The target was ribosome-binding factor A from an unclassified member of the Parcubacteria group.

Target sequence: MSERMLHVNERIQQVLAEVLSKEAEIPAEYFISVTKVNCAPNLRNAFVSVSIFPFAKAKEGLEYLNKHKRFIQGLFGEHINLKFTPVIEYRLDESEQTADEIYQIIDHL

Starting minibinder sequence: SERKRRRLAHLKKRLEYTQGYERKLEEVLRRYPENAEETEKLLRTVRRIIRFLEEQIEELERELEEEERQ

All structures and changes in binding described here were predicted by computation, and none was confirmed by measurement.

## Round 1: His10, Arg14, Lys41

With glutamine in place of binder His10, asparagine in place of Arg14 and alanine in place of Lys41, binding was expected to stay level with the starting design. His10 and Arg14 had hydrogen-bonded to the target backbone between Ser21 and Tyr30, and their replacements did not. The binder shifted, however, bringing its Tyr17 and Thr18 against target Phe53, which may have compensated. The starting design remained the current lead.

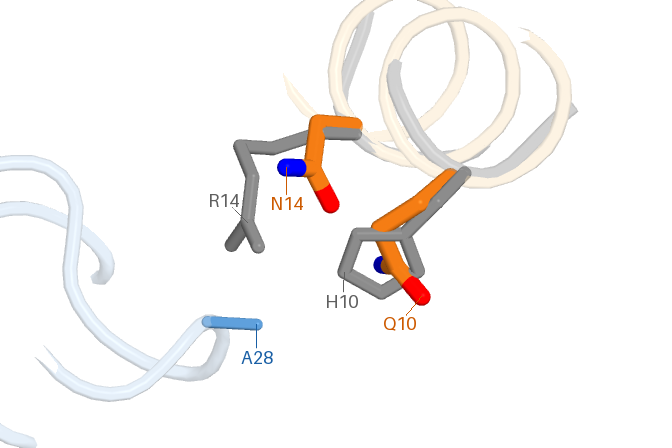
Asparagine in place of Arg14 and glutamine in place of His10 near target Ala28, with the old binder laid onto the new pose, old side chains gray, new ones orange and target residues blue. Throughout, dashed lines are the polar contacts of just the one model drawn; a bond that most other predictions lack is treated as absent in the text.

## Round 2: Leu11, Val46, Phe52

Carrying tyrosine in place of Leu11, tryptophan in place of Val46 and methionine in place of Phe52, the binder was predicted to bind far worse. No reliable model of the complex emerged. Val46 had rested against target Phe53, where tryptophan may have been too bulky, but any of the edits could have been responsible.

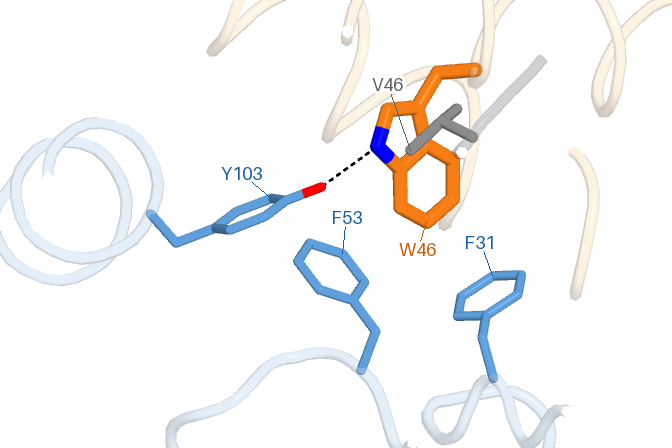
Tryptophan in place of Val46, with target Phe31, Phe53 and Tyr103.

## Round 3: Thr18

For methionine in place of binder Thr18, the computed verdict was a gain. Threonine had made no lasting contact, whereas methionine reached target Phe31 and Phe53. Its long, flexible, nonpolar side chain probably filled space beside the two rings. Binder Arg7 also gained a salt bridge to target Glu23. This variant became the current lead.

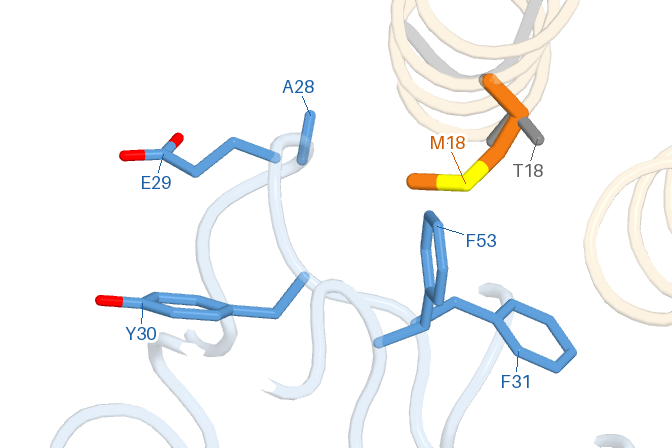
Methionine in place of Thr18, with target Phe31 and Phe53.

## Round 4: Arg7

The variant with tyrosine in place of Arg7 looked, in the models, like neither a better nor a worse binder. It exchanged the salt bridge to target Glu23 for a hydrogen bond and packing with target Ser21, apparently an even trade. The edit was not kept.

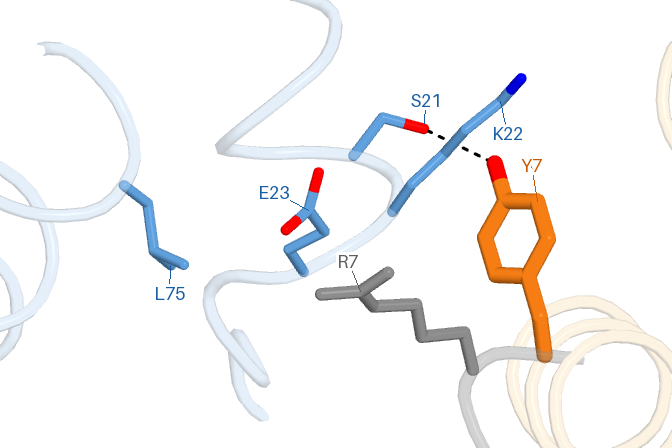
Tyrosine in place of Arg7, with target Ser21, Lys22 and Glu23.

## Round 5: His10, Lys13, Thr45

Calculations indicated that tryptophan in place of binder His10, phenylalanine in place of Lys13 and isoleucine in place of Thr45 together strongly disfavored complex formation. The hydrogen bonds from His10 to the target backbone disappeared, and both new rings lay against target Ala28. That loop may have accommodated large aromatics poorly, although Ile45 also placed a nonpolar group against target Glu96.

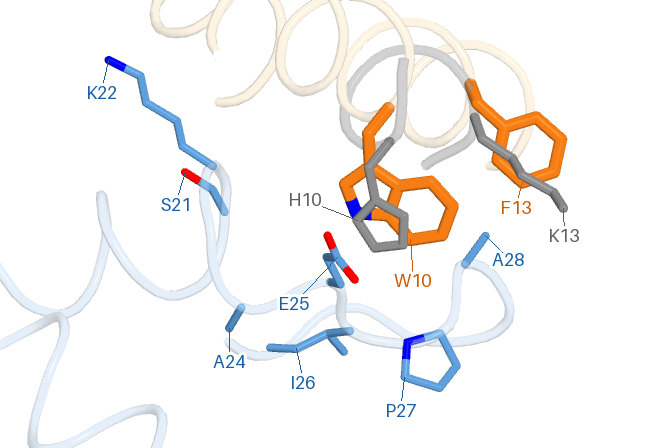
Tryptophan in place of His10 and phenylalanine in place of Lys13, with target Pro27 and Ala28.

## Round 6: Arg7, Lys13

With lysine in place of binder Arg7 and tyrosine in place of Lys13, the current lead was predicted to remain much the better binder. Lys7 lacked the salt bridge to target Glu23, but that loss had been tolerated in round 4. Suspicion therefore also fell on Tyr13, another aromatic against target Ala28, though its effect was not isolated.

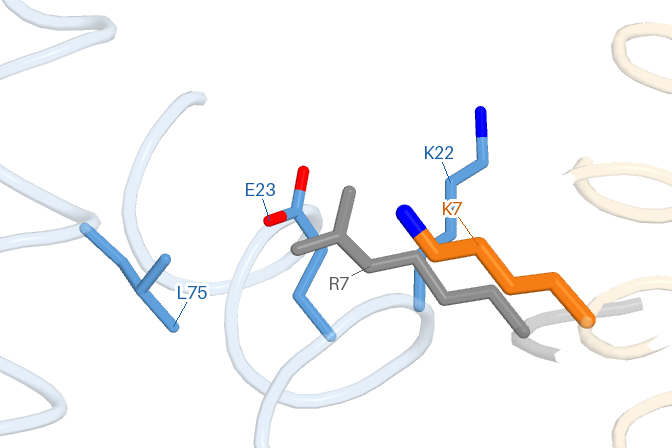
Lysine in place of Arg7, with target Lys22 and Glu23.

## Round 7: Tyr21, Phe52, Gln56

Once the binder had leucine in place of Tyr21, glutamine in place of Phe52 and histidine in place of Gln56, binding was expected to fall sharply. Leu21 kept contact with target Phe53 but not Pro54. Gln52 hydrogen-bonded to target Ser33, giving up the packing against Ala17, Ser21 and Phe31. Removing two rings from a largely nonpolar interface plausibly cost more than the new bond returned.

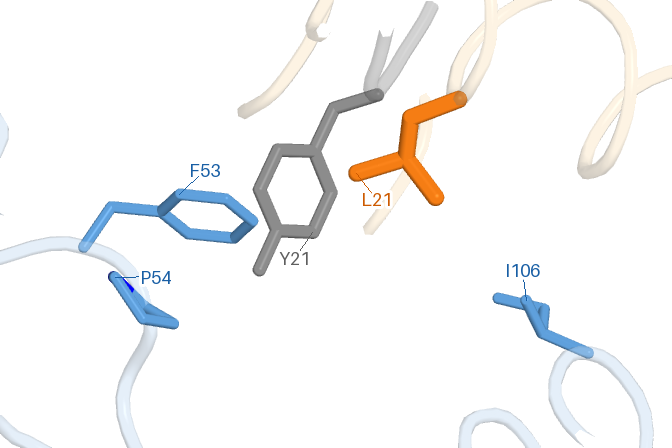
Leucine in place of Tyr21, with target Phe53, Pro54 and Ile106.

## Round 8: Lys24

Carrying aspartate in place of Lys24, the binder was predicted to bind like the current lead, which was retained. Both side chains lay against target Ile106 and Leu109, suggesting that charge mattered little there.

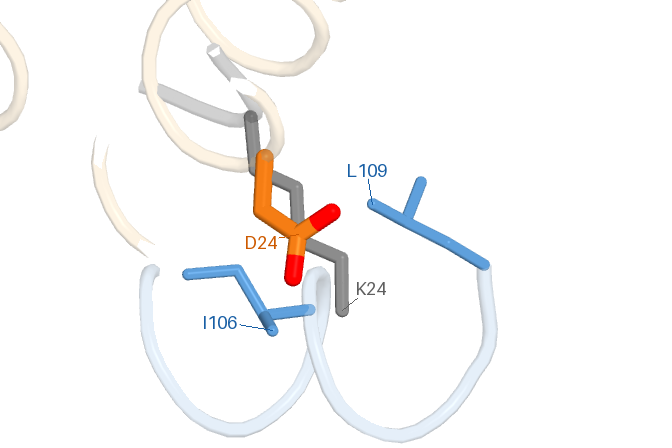
Aspartate in place of Lys24, with target Ile106 and Leu109.

## Round 9: Arg14, Ile49, Leu53

For methionine in place of binder Arg14, aspartate in place of Ile49 and phenylalanine in place of Leu53, the computed verdict was a large loss. The variant could not be placed on the target with confidence. Ile49 had covered target Phe31 and Phe53, where burying a carboxylate would probably be costly, and methionine could not reproduce arginine's hydrogen bonds. The individual effects remained unresolved.

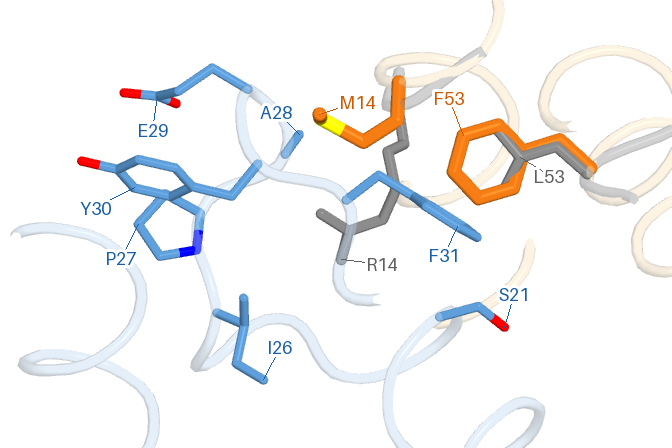
Methionine in place of Arg14 and phenylalanine in place of Leu53, laid onto the earlier pose beside target Ile26 through Phe31.

## Round 10: Met18, Glu34, Glu67

The variant with serine in place of Met18, arginine in place of Glu34 and aspartate in place of Glu67 looked like a far worse binder in the models. Ser18 no longer reached target Phe31 and Phe53, while the other two positions made little or no contact. Given round 3, the lost methionine packing was the likeliest explanation.

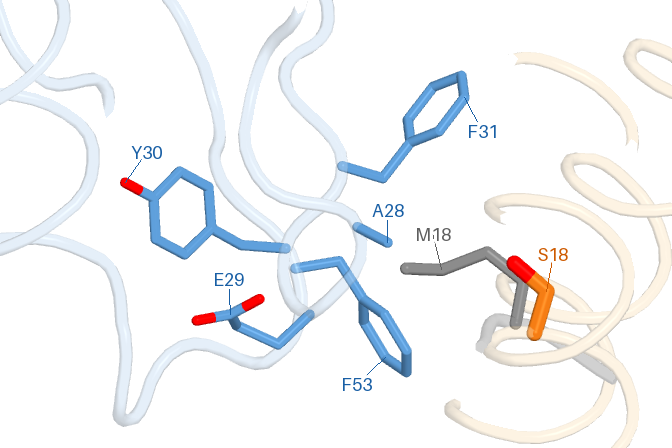
Serine in place of Met18, with target Phe31 and Phe53.

## Round 11: Tyr21

Calculations indicated that arginine in place of binder Tyr21 greatly disfavored the complex. Arginine formed hydrogen bonds to target Tyr103 and a salt bridge to Asp107, but abandoned target Phe53 and Pro54. Polar contacts must compete with water, and here they apparently could not replace the packing of the ring.

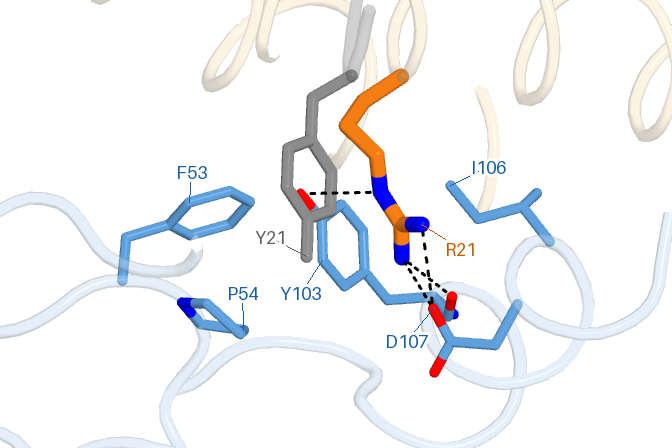
Arginine in place of Tyr21, with target Phe53, Pro54, Tyr103 and Asp107.

## Round 12: Phe52

With tyrosine in place of binder Phe52, the variant was predicted to match the current lead, and it was not adopted. The ring lost contact with target Ala17 and Ser21 but stayed on Phe31, probably its more important partner.

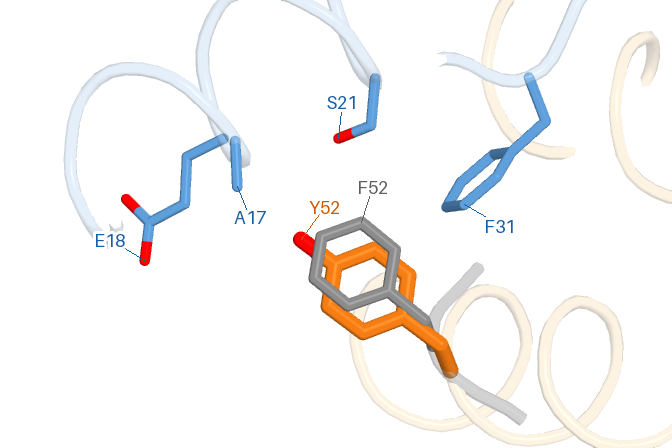
Tyrosine in place of Phe52, with target Ala17, Ser21 and Phe31.

## Round 13: Arg7, Leu42, Leu60

Given tyrosine in place of binder Arg7, glutamate in place of Leu42 and alanine in place of Leu60, binding was expected to increase. Leu42 had touched target Phe55, Thr98 and Ile102; Glu42 lay against target Phe53 and Thr98 and hydrogen-bonded to the latter. That bond was a plausible contributor, since Tyr7 alone had been neutral and position 60 made no persistent contact, but Glu42 was never tested alone. All three edits passed into the current lead.

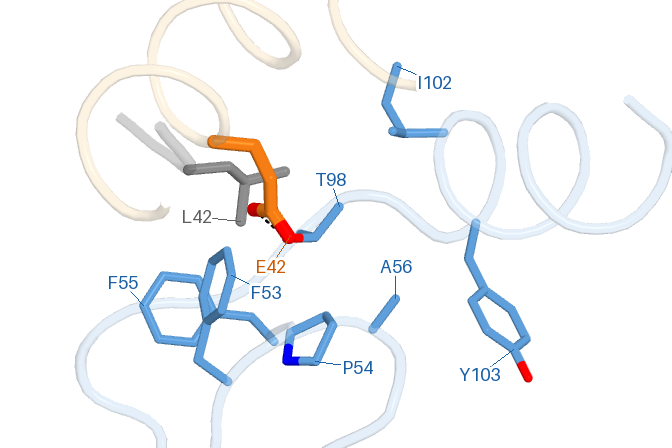
Glutamate in place of Leu42, with target Phe53, Phe55, Thr98 and Ile102.

## Round 14: Lys13, Arg14, Glu38

Carrying methionine in place of Lys13, phenylalanine in place of Arg14 and asparagine in place of Glu38, the binder was predicted to bind far worse, with no dependable bound arrangement. Phenylalanine could not supply the hydrogen bonds that Arg14 had made to the backbone of target Ile26, Pro27 and Tyr30. As in round 9, a nonpolar group may have suited this site poorly, though the accompanying edits clouded the inference.

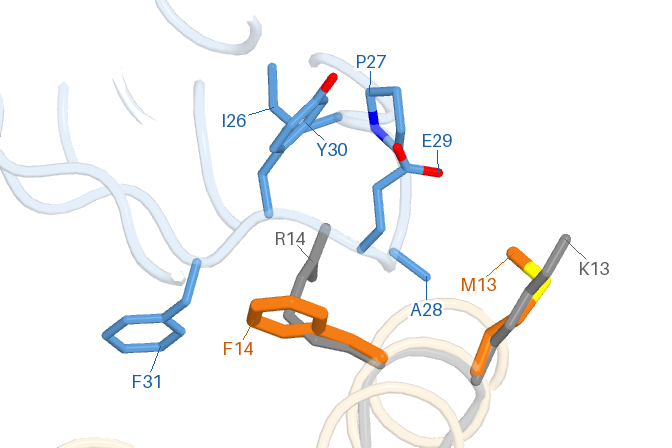
Phenylalanine in place of Arg14 and methionine in place of Lys13, laid onto the earlier pose beside target Ile26 through Phe31.

## Round 15: Glu27, Lys41

For aspartate in place of binder Glu27 and phenylalanine in place of Lys41, the computed verdict was neutral. Either acid merely grazed target Leu109. Phe41 gained packing against target Phe55, perhaps offset by binder Glu42 leaving target Phe53. Neither edit was kept.

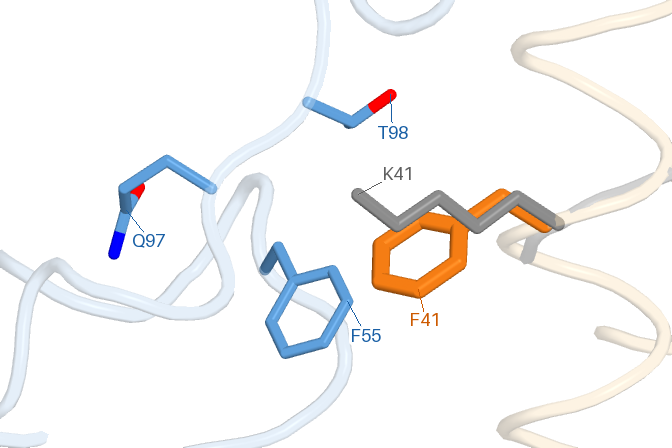
Phenylalanine in place of Lys41, with target Phe55, Gln97 and Thr98.

## Round 16: Arg14, Asn35, Glu38

The variant with glutamine in place of Arg14, isoleucine in place of Asn35 and aspartate in place of Glu38 looked no better or worse in modelled binding. Gln14 preserved the hydrogen bond to the backbone of target Tyr30, while Ile35 traded a hydrogen bond with target Glu101 for packing. A smaller polar residue thus seemed tolerable at position 14. The current lead stood.

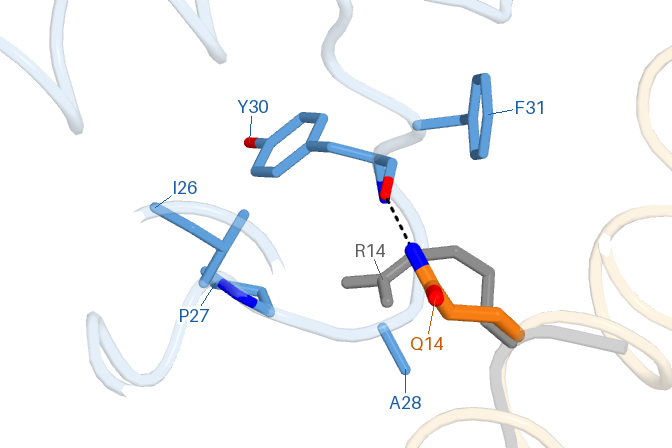
Glutamine in place of Arg14, with target Ala28 and Tyr30.

## Round 17: Tyr7

Calculations indicated that glutamate in place of binder Tyr7 disfavored complex formation. Packing against target Ser21 was lost, and the new carboxylate sat near target Glu23, where like charges probably repelled.

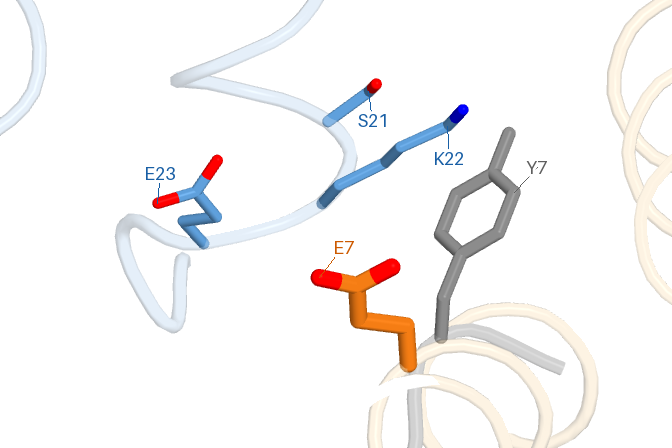
Glutamate in place of Tyr7, with target Ser21, Lys22 and Glu23.

## Round 18: Lys13, Glu27

With glutamate in place of binder Lys13 and serine in place of Glu27, the variant was predicted to outperform the current lead. Glu13 touched target Ala28 as lysine had, and Ser27 made no sustained contact, so the direct contacts did not explain the gain. Elsewhere, binder Tyr17 reached target Pro54. Both edits were carried forward.

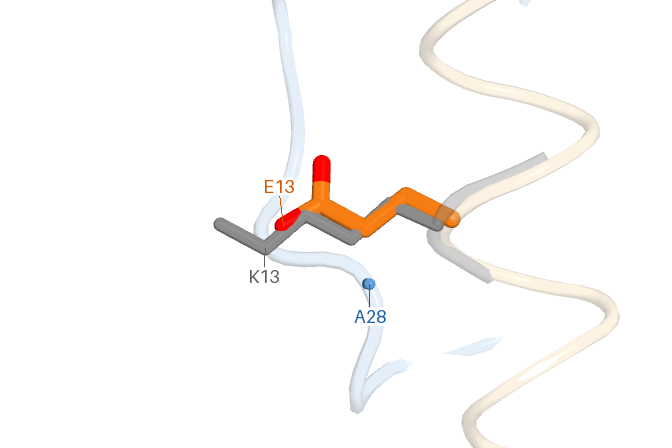
Glutamate in place of Lys13, with target Ala28.

## Round 19: Ile49, Phe52

With leucine in place of binder Ile49 and tyrosine in place of Phe52, binding was expected to decrease. Both positions kept their partners, target Phe31 and, for Leu49, also Phe53, but binder Asn35 and Glu42 lost contact with target Ile102. Because Tyr52 had been neutral in an earlier design, leucine's different branching may have disturbed the fit.

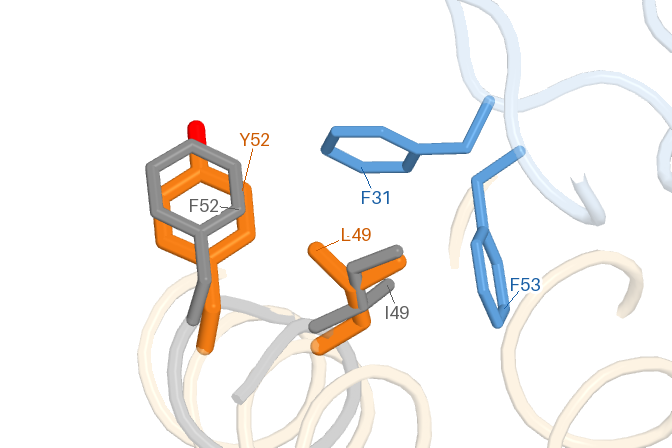
Leucine in place of Ile49 and tyrosine in place of Phe52, with target Phe31 and Phe53.

## The final design

The best design came from round 18 and was predicted to bind far better than the start, in a confidently modelled complex. It carried Tyr7, Glu13, Met18, Ser27, Glu42 and Ala60.

Final sequence: SERKRRYLAHLKERLEYMQGYERKLESVLRRYPENAEETEKELRTVRRIIRFLEEQIEEAERELEEEERQ

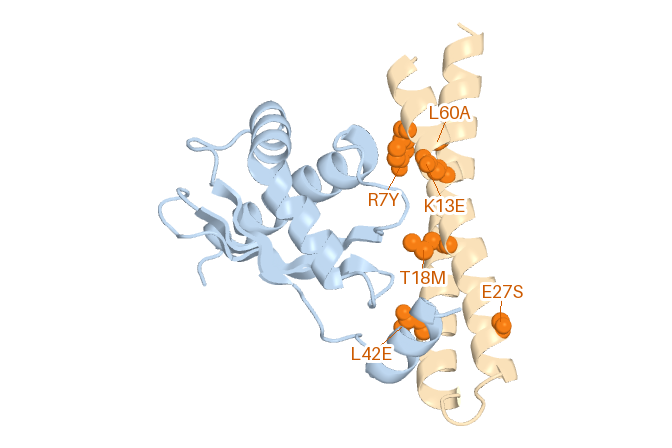
The final complex, with the target pale blue, the binder pale orange and side chains that differ from the start as orange spheres.

The predictions favored a binder that covered target Phe31, Phe53 and Pro54 with nonpolar side chains. Single edits supported methionine at binder position 18 and tyrosine at 21; less direct evidence supported isoleucine at 49 and an aromatic ring at 52. Around this core, they favored a polar residue at 14 facing the target's loop backbone and tyrosine or arginine at 7. Glutamates at 13 and 42 were favored in combination with other edits.

The predictions argued against an acid at binder position 7, beside target Glu23, and against trading core packing for polar contacts. More tentatively, because these edits never came alone, they disfavored large hydrophobic residues at 13 and 14, extra bulk at 46 and a charge at 49.